Q: What is the target, and where does the binder sit on it?

A: It is an SH2 domain-containing protein from eels (Anguilliformes), possibly just one domain of it. The binder, a nanobody, is modelled against a patch of strands and loops, with helices contributing too. All structures and binding effects here are predicted by computation, not measured.

Q: Here are the sequences, each numbered sequentially rather than by an antibody scheme.

Target: MFHSIYYGKISREETERLLEKYGMEGSFLARDSESVPGAFCLCVRRASFVHTYRIYWCAEGWSIKTSPEVKMQSFETLDKLIDCCRRGASDKMAALLHPLDRRALPQAGPNKELSYMEM

Starting nanobody: EVQLVESGGGLVQPGGSLRLSCAASGRTSGVTLMGWFRQAPGKGRELVASIVVDDGSTYYPDSVEGRFTISRDNAKRMVYLQMNSLRAEDTAVYYCAALAAVSGSDYKNYWGQGTQVTVSS

Co-folded model of the target and the binder:
């Protein structure tokens, strides 16, 4: 579920730290895009790098850009987008193997600004 | 149960300007993003401007960057699109849209009825 991997307004550096410290090959999370307000970044650890894919608001819901020149198809919900990318045999993106669930981070510390829904 | 009502469309000459307005009503407490889409005949709806509710950050695609400006008046629950240097290819129905977070971490789009903008000499 997108909600469990959405870390809100965290930096690229914090993303890399979380994926390195708590993740493994194919661990992934989502955050707000710093450069495109209202967009998200899907961030995946692969081969000692964090690969970043931008998710845009569109009329059909959400679309993901996996290559500089080509957008992928649109999805009605973020969950459907994530599910498609996880099932996907796309050569254009790193495999999404292990969701980094923010609620399961046992030692994330007291920093609750990583992502928030006020209940 | 967000309701959106657009106004301000019309006929304008190339190089002219128009300002679109969008009045939002209903249960707006979940809206995270507001914006304007347009649909030319025979084409899909495309985003032309968006504004983040919480911090006022804006985004524009390249086709309108520098010509269009989105803004928001929280007190009046209004969103505006200032369109300058209009071109024939800007001719479309313009829709106000709102993106709301709903229960279960899902998002929902709300749409206005649209307002026609025609750029013709």
């Amino acid at each position: 579920m997108f909600h469990s991997i959405y870390y809100g307004k965290i930096s690229r550096e914090e993303t890399e730290r979380l994926l390195e410290k708590y993740g493994m090959e194919g661990s992934f999370l989502a955050r707000d895009s710093e450069s495109v307000p209202g967009a998200f970044c899907l961030c995946v650890r692969r081969a000692s790098f964090v690969h970043t894919y931008r998710i845009y608001w569109c009329a059909e819901g959400w679309s993901i850009k996996t290559s500089p020149e080509v957008k992928m198809q649109s999805f009605e919900t973020l969950d459907k987008l994530i599910d498609c990318c996880r099932r996907g045999a796309s050569d254009k993106m790193a495999a999404l193997l292990h969701p980094l669930d923010r609620r399961a981070l046992p030692q994330a510390g007291p920093n609750k600004e990583l992502s928030y829904m006020e209940m | 149960e967000v309701q959106l009502v657009e106004s301000g469309g019309g006929l304008v000459q190339p190089g002219g300007s128009l300002r679109l307005s969008c009045a939002a009503s209903g249960r707006t407490s979940g809206v995270t993003l507001m914006g304007w889409f347009r649909q030319a005949p025979g084409k899909g709806r495309e985003l032309v401007a968006s504004i983040v509710v919480d911090d006022g950050s804006t985004y524009y695609p390249d086709s309108v960057e520098g010509r269009f400006t989105i803004s928001r008046d929280n007190a009046k629950r209004m969103v505006y699109l200032q369109m300058n240097s209009l071109r024939a290819e800007d001719t479309a129905v313009y829709y106000c849209a709102a993106l709301a977070a709903v229960s279960g971490s899902d998002y929902k789009n709300y749409w206005g009825q649209g307002t026609q903008v025609t750029v013709s000499s």

What happens with the nanobody mutations L33G and Y107K?

A: The pair is predicted to be very harmful. L33 in CDR1 rests against the target's G38 and W57, and Y107 in CDR3 against its F40, W62 and L78. The variant has no reliable placement. Deleting one nonpolar side chain and putting a charge in a hydrophobic patch could both hurt, but their effects cannot be separated.

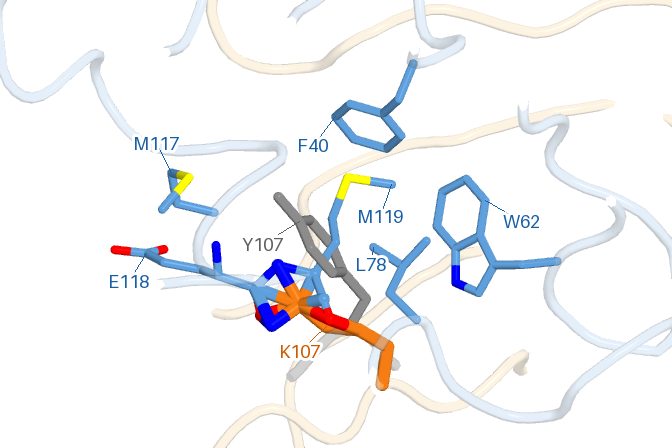
Y107K near target F40, W62 and L78, with the old side chain gray, the new one orange and target residues blue. The close-ups each come from a single predicted structure, whose polar contacts are dashed; the text follows the consensus of the predictions, so the two can differ.

Q: What about M34Y with S105Y?

A: The variant comes out level with the starting design. Position 34 in CDR1 only grazes target W57 with either side chain. In CDR3, tyrosine 105 keeps contact with target H3 but trades serine's hydrogen bond to it for one to the target's M117 backbone, possibly an even exchange.

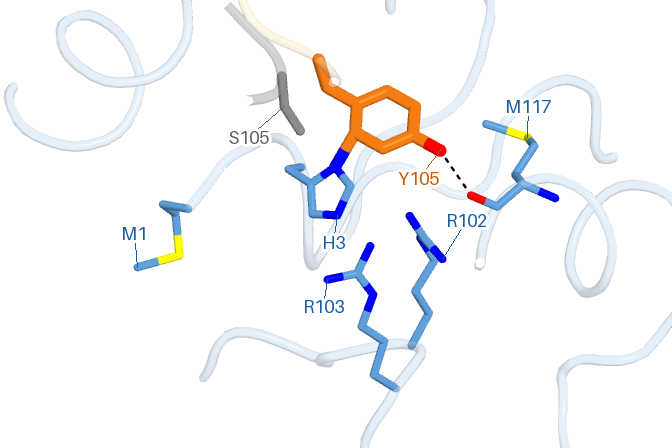
S105Y with target H3 and M117.

Q: And G35K with Y107F?

A: This variant is far less likely to bind, by the model, and finds no dependable pose. G35 in CDR1 lies just within reach of target W57, so lysine may not fit there. Phenylalanine removes only the hydroxyl from the ring facing target F40, W62 and L78, which looks milder, though the pair isolates neither mutation.

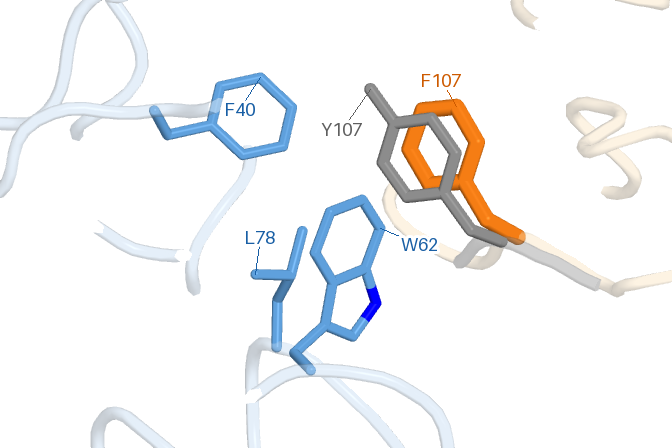
Y107F laid onto the earlier design's pose, beside target F40, W62 and L78.

Q: How do L99E and N109T fare together?

A: The modelled interface deteriorates sharply. Both CDR3 positions keep their partners: 99 touches target W57 and W62, and 109 hydrogen-bonds to W57. But the pose shifts, binder Y107 leaves target W62, and binder D106 gains a hydrogen bond to target T77. A carboxylate between two tryptophans is a plausible cost, though threonine may contribute.

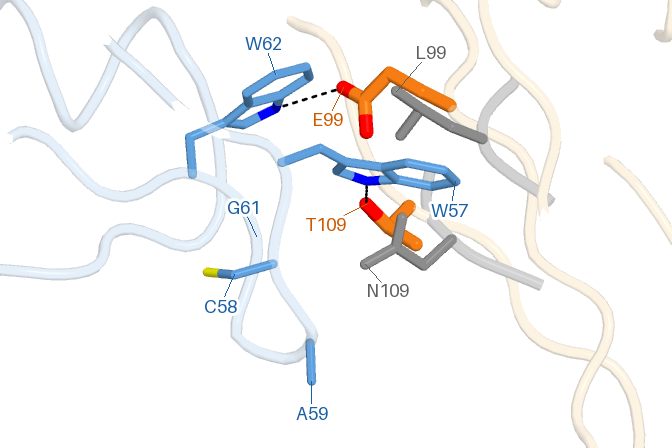
L99E and N109T around target W57 and W62.

Q: What does Y59F do?

A: It is predicted to be harmless, with no gain. This CDR2 ring still leans on target V36 and now also reaches P37 next to it. The hydroxyl appears dispensable, and the starting nanobody remains the best design so far.

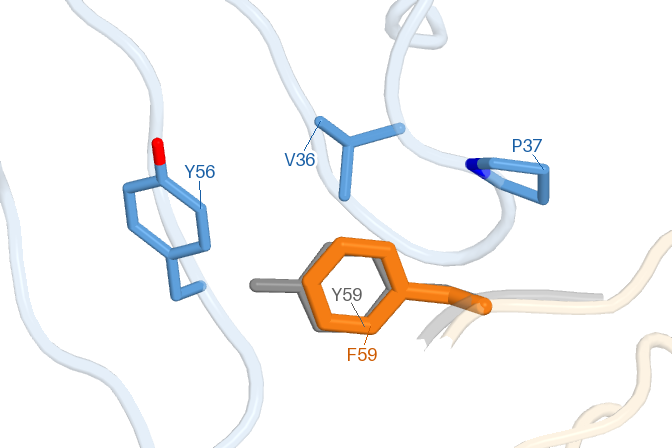
Y59F beside target V36 and P37.

Q: And L33Q?

A: It comes out ahead in the prediction and becomes the best design so far. Glutamine retains leucine's contacts with target G38 and W57 while adding a hydrogen bond to the G38 backbone. Binder N109 also gains one to the backbone of target A59. Glutamine probably suits this spot because its carbon chain can lie against the target while its amide satisfies a polar loop backbone.

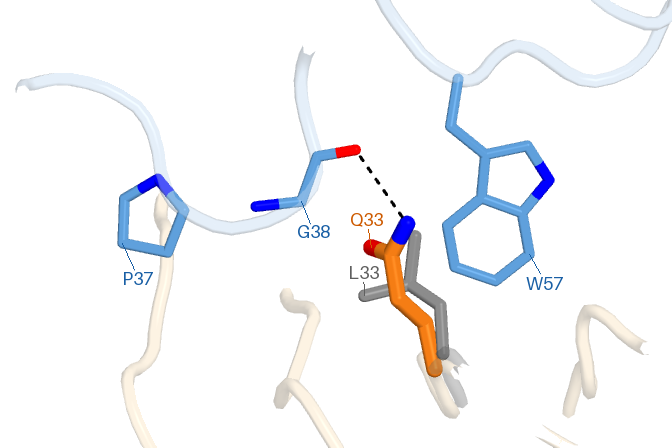
L33Q with target P37, G38 and W57.

Q: From that design, what follows from Q33L with V52I?

A: The variant underperforms badly in silico. Restoring leucine removes the hydrogen bond to target G38, and the bond from binder N109 to target A59 goes too. Isoleucine 52 in CDR2 touches target P37, as valine does. The loss exceeds the earlier gain from glutamine, suggesting that the extra bulk at 52 also hurts.

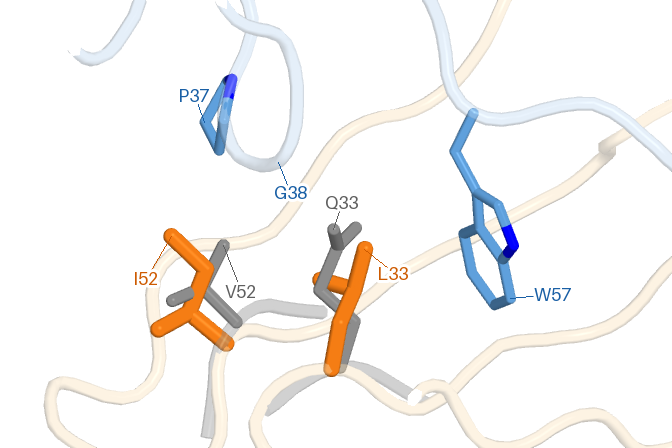
Q33L and V52I facing target P37, G38 and W57.

Q: With Q33 retained, how does G35A fare?

A: It falls far behind in the prediction. The added methyl presses against target W57, which glycine hardly reaches, while binder S50 loses its contact with that ring and binder N109 loses its bond to target A59. Glycine seems to provide space that the tryptophan needs.

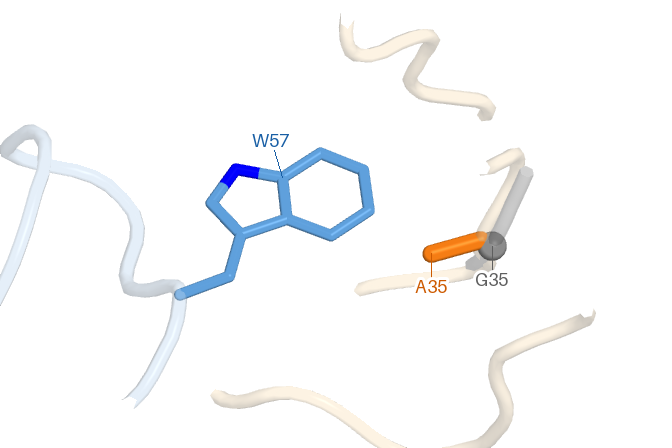
G35A next to target W57.

Q: What about Y59S with Y107F?

A: The modelled interface holds steady, and neither mutation is kept. Serine 59 gives up most of tyrosine's contact with target V36, while phenylalanine 107 still sits against target F40, W62 and L78. Neither the ring at 59 nor the hydroxyl at 107 seems essential, which points to G35K as the likely problem in its earlier pairing with Y107F.

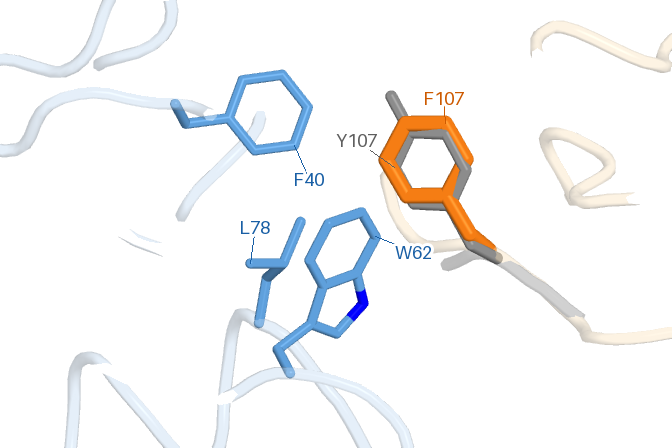
Y107F among target F40, W62 and L78.

Q: How does A97G compare?

A: It ties with the best design so far in silico and is not adopted. Alanine at this CDR3 position touches target W57, whereas glycine only skims it. That methyl apparently contributes little.

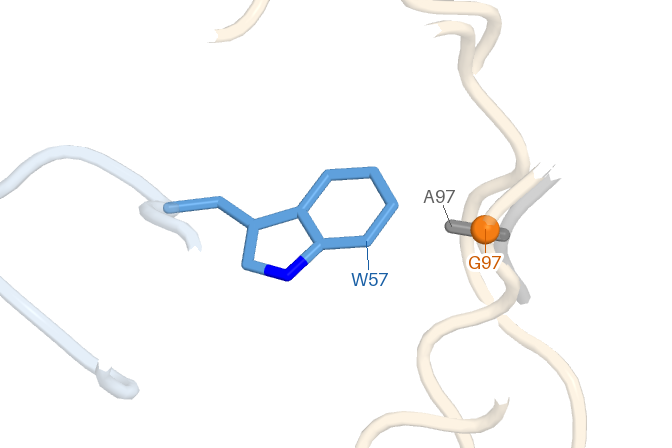
A97G beside target W57.

Q: And V52Y?

A: Binding becomes much less likely, by the model. Tyrosine keeps valine's contact with target P37 and extends to G38, but binder N109 loses its bond to target A59. As with isoleucine here, a larger side chain may keep the nanobody from seating properly against the loop.

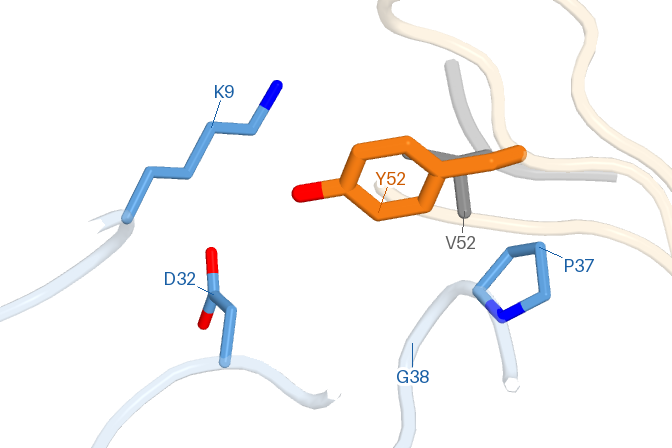
V52Y with target K9, D32, P37 and G38.

Q: What is the effect of L99D?

A: It is predicted to be severely harmful. Leucine lies against target W57 and W62, and with aspartate no convincing complex emerges. A short, charged side chain probably pays heavily for leaving water to meet two aromatic rings, consistent with the earlier variant containing L99E.

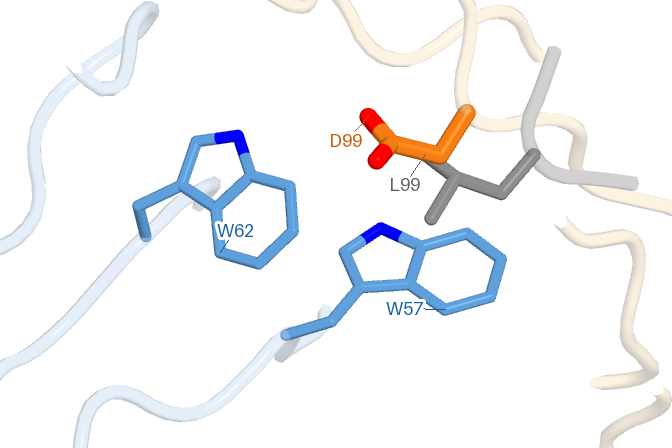
L99D near target W57 and W62.

Q: What about M34L with S105G?

A: The modelled interface improves, and both mutations join Q33 in the best design so far. Position 34 still only brushes target W57. Serine 105 touches target F2 and H3, whereas glycine scarcely reaches H3. Its neighbour, binder D106, now contacts target T77 and is no longer close to the like-charged target D79. Glycine may let CDR3 settle differently, but neither mutation can be credited alone.

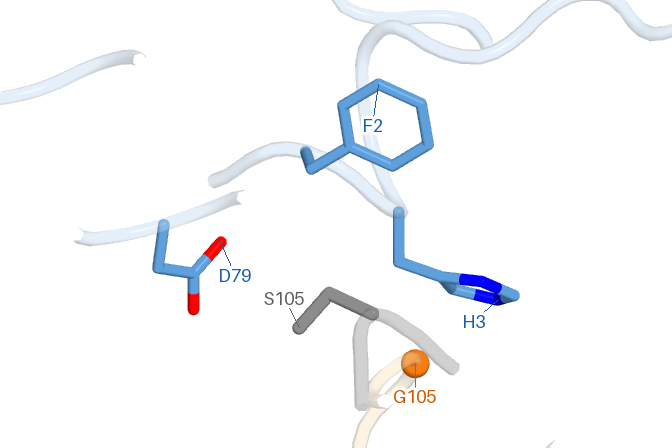
S105G with target F2, H3 and D79.

Q: On that background, what does L99W do?

A: It underperforms by a wide margin in silico. Tryptophan touches target W57 and W62 as leucine does, but binder Y107 loses its hold on target F40, W62 and L78, and binder D106 approaches target D79 again. The large ring seems to crowd out Y107, so being hydrophobic is not enough at 99.

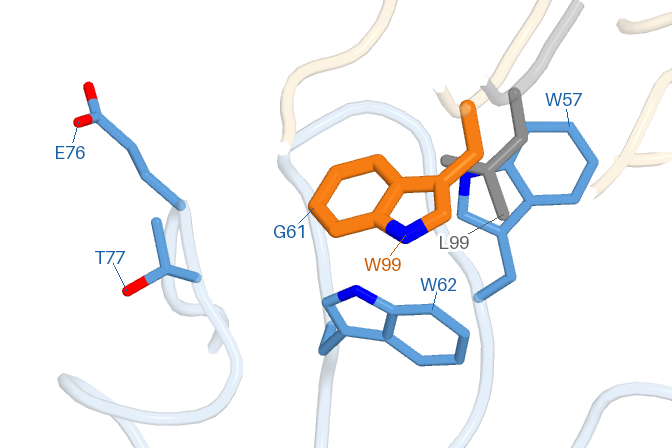
L99W beside target W57, W62 and T77.

Q: And Y107W?

A: This variant comes out behind in the prediction. Tryptophan keeps tyrosine's contacts with target F40, W62 and L78 and adds target F2. Binder N109 gains contact with target W57, while binder D106 returns near target D79. The patch may simply fit a single ring better; extra contacts do not guarantee a gain.

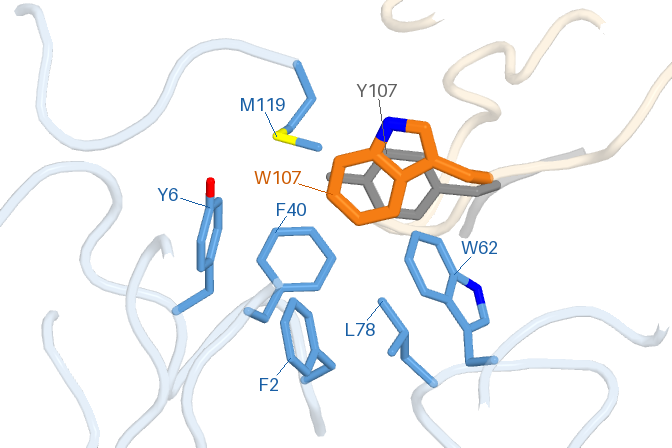
Y107W among target F2, F40, W62 and L78.

Q: How does A101R fare?

A: It is about as likely to bind as before, by the model, and is not kept. Alanine 101 in CDR3 has no consistent partner, and arginine only grazes target M117. Binder D106 again lies near target D79, this time without an evident penalty, so that repulsion alone probably does not decide the outcomes.

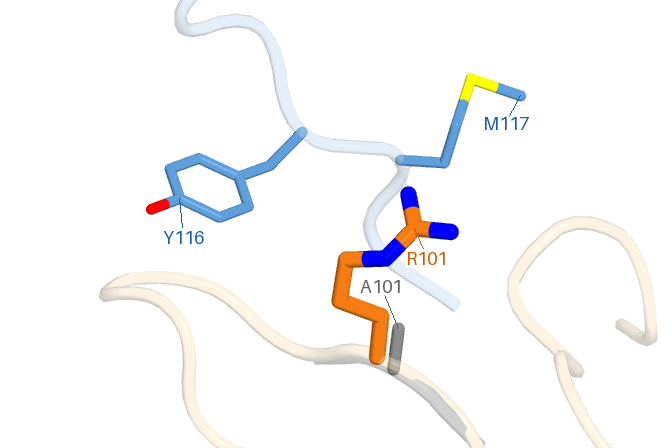
A101R near target Y116 and M117.

Q: What happens with G35D?

A: It is predicted to be highly harmful, leaving no trustworthy pose. Aspartate brings both bulk and charge to where glycine just meets target W57. With the alanine and lysine variants, this suggests that the site has no room for a side chain.

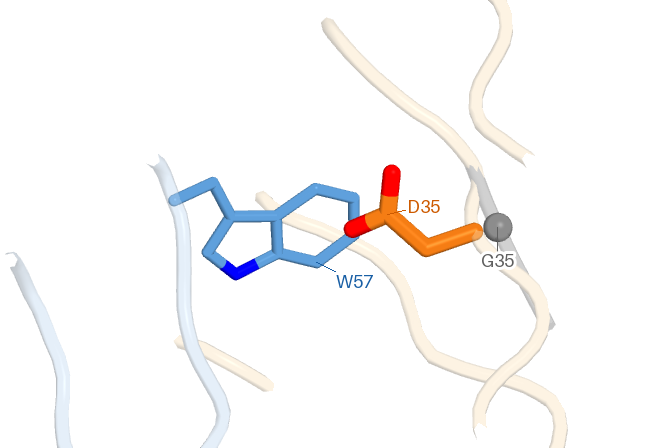
G35D laid onto the earlier design's pose, beside target W57.

Q: What about L34K with S50R?

A: The modelled interface deteriorates greatly. Lysine 34, like leucine, hardly meets target W57. Arginine 50 in CDR2 keeps serine's contact with that ring and adds a hydrogen bond to the backbone of target P37. However, binder N109 loses its bond to target A59 while gaining contact with W57, and binder D106 nears target D79. Arginine may crowd the interface, or lysine may disturb a position that usually faces the nanobody's core.

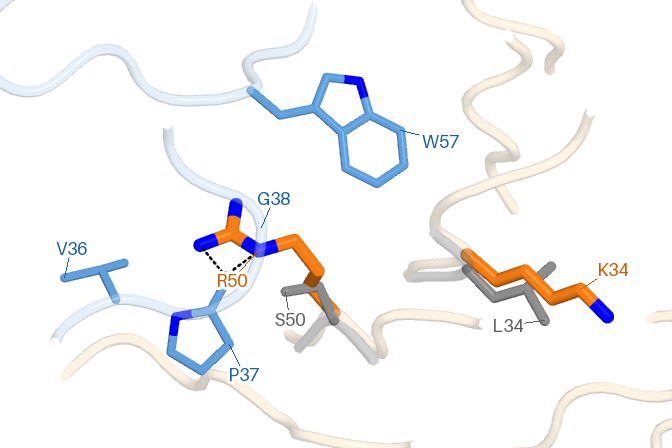
L34K and S50R with target P37, G38 and W57.

Q: And S57Y in the nanobody?

A: It comes out far behind in the prediction. Serine and tyrosine at this CDR2 position both touch target P37, so the local contacts do not explain the drop. Elsewhere, binder N109 loses its hydrogen bonds to the backbones of target C58 and A59 and gains contact with target W57, perhaps because the bulkier ring alters how the nanobody sits.

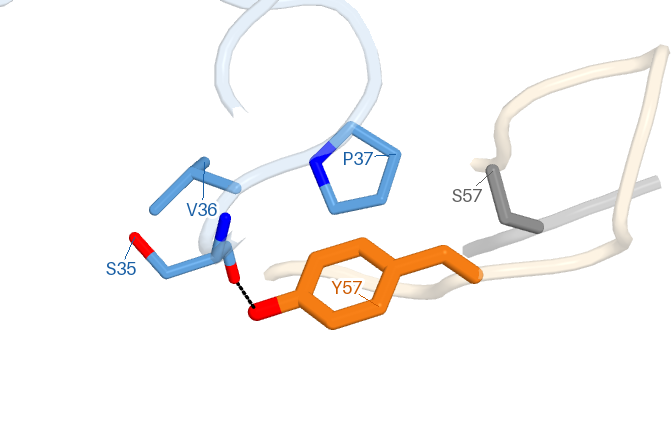
S57Y beside target S35, V36 and P37.

Q: Which design is best overall?

A: The one carrying L33Q, M34L and S105G. It outperforms the starting nanobody in silico, and its interface is predicted with confidence.

Final nanobody: EVQLVESGGGLVQPGGSLRLSCAASGRTSGVTQLGWFRQAPGKGRELVASIVVDDGSTYYPDSVEGRFTISRDNAKRMVYLQMNSLRAEDTAVYYCAALAAVSGGDYKNYWGQGTQVTVSS

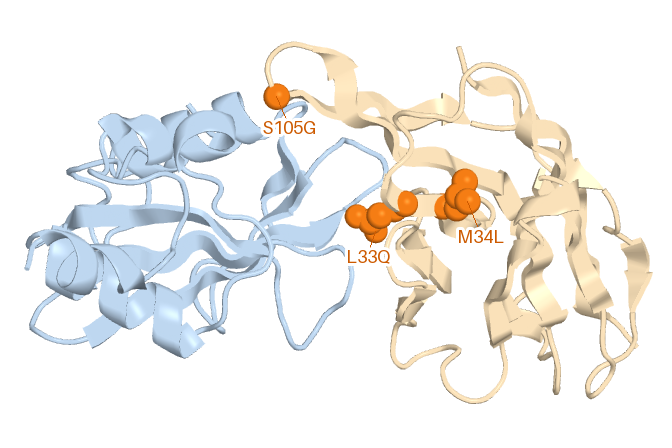
The final complex, with the target pale blue, the binder pale orange and the changes L33Q, M34L and S105G as orange spheres.

Q: What does this target want from a binder?

A: The predictions favor a close fit around target W57, which meets binder Q33, F37, L47, S50, A97 and L99, with G35 apparently leaving it room. They favor a medium-sized hydrophobic side chain at 99 and a single aromatic ring at 107 for the target's F40, W62 and L78 patch.

Around that core, they favor hydrogen bonds to the target's backbone, from binder Q33 to G38 and from binder N109 to C58 and A59. Binder D55 also forms a salt bridge with target K9, and framework R45 and W111 touch target A59, though no variant tests these. Compact residues are preferred at binder 52 and 57, against target P37, and L34 with G105 is favored as a pair. Binder 59, 97 and 101 tolerate the mutations tried.

The predictions argue against a side chain at 35, negative charge or a large ring at 99, more bulk at 52, 57 or 107, and the combination of L34K with S50R.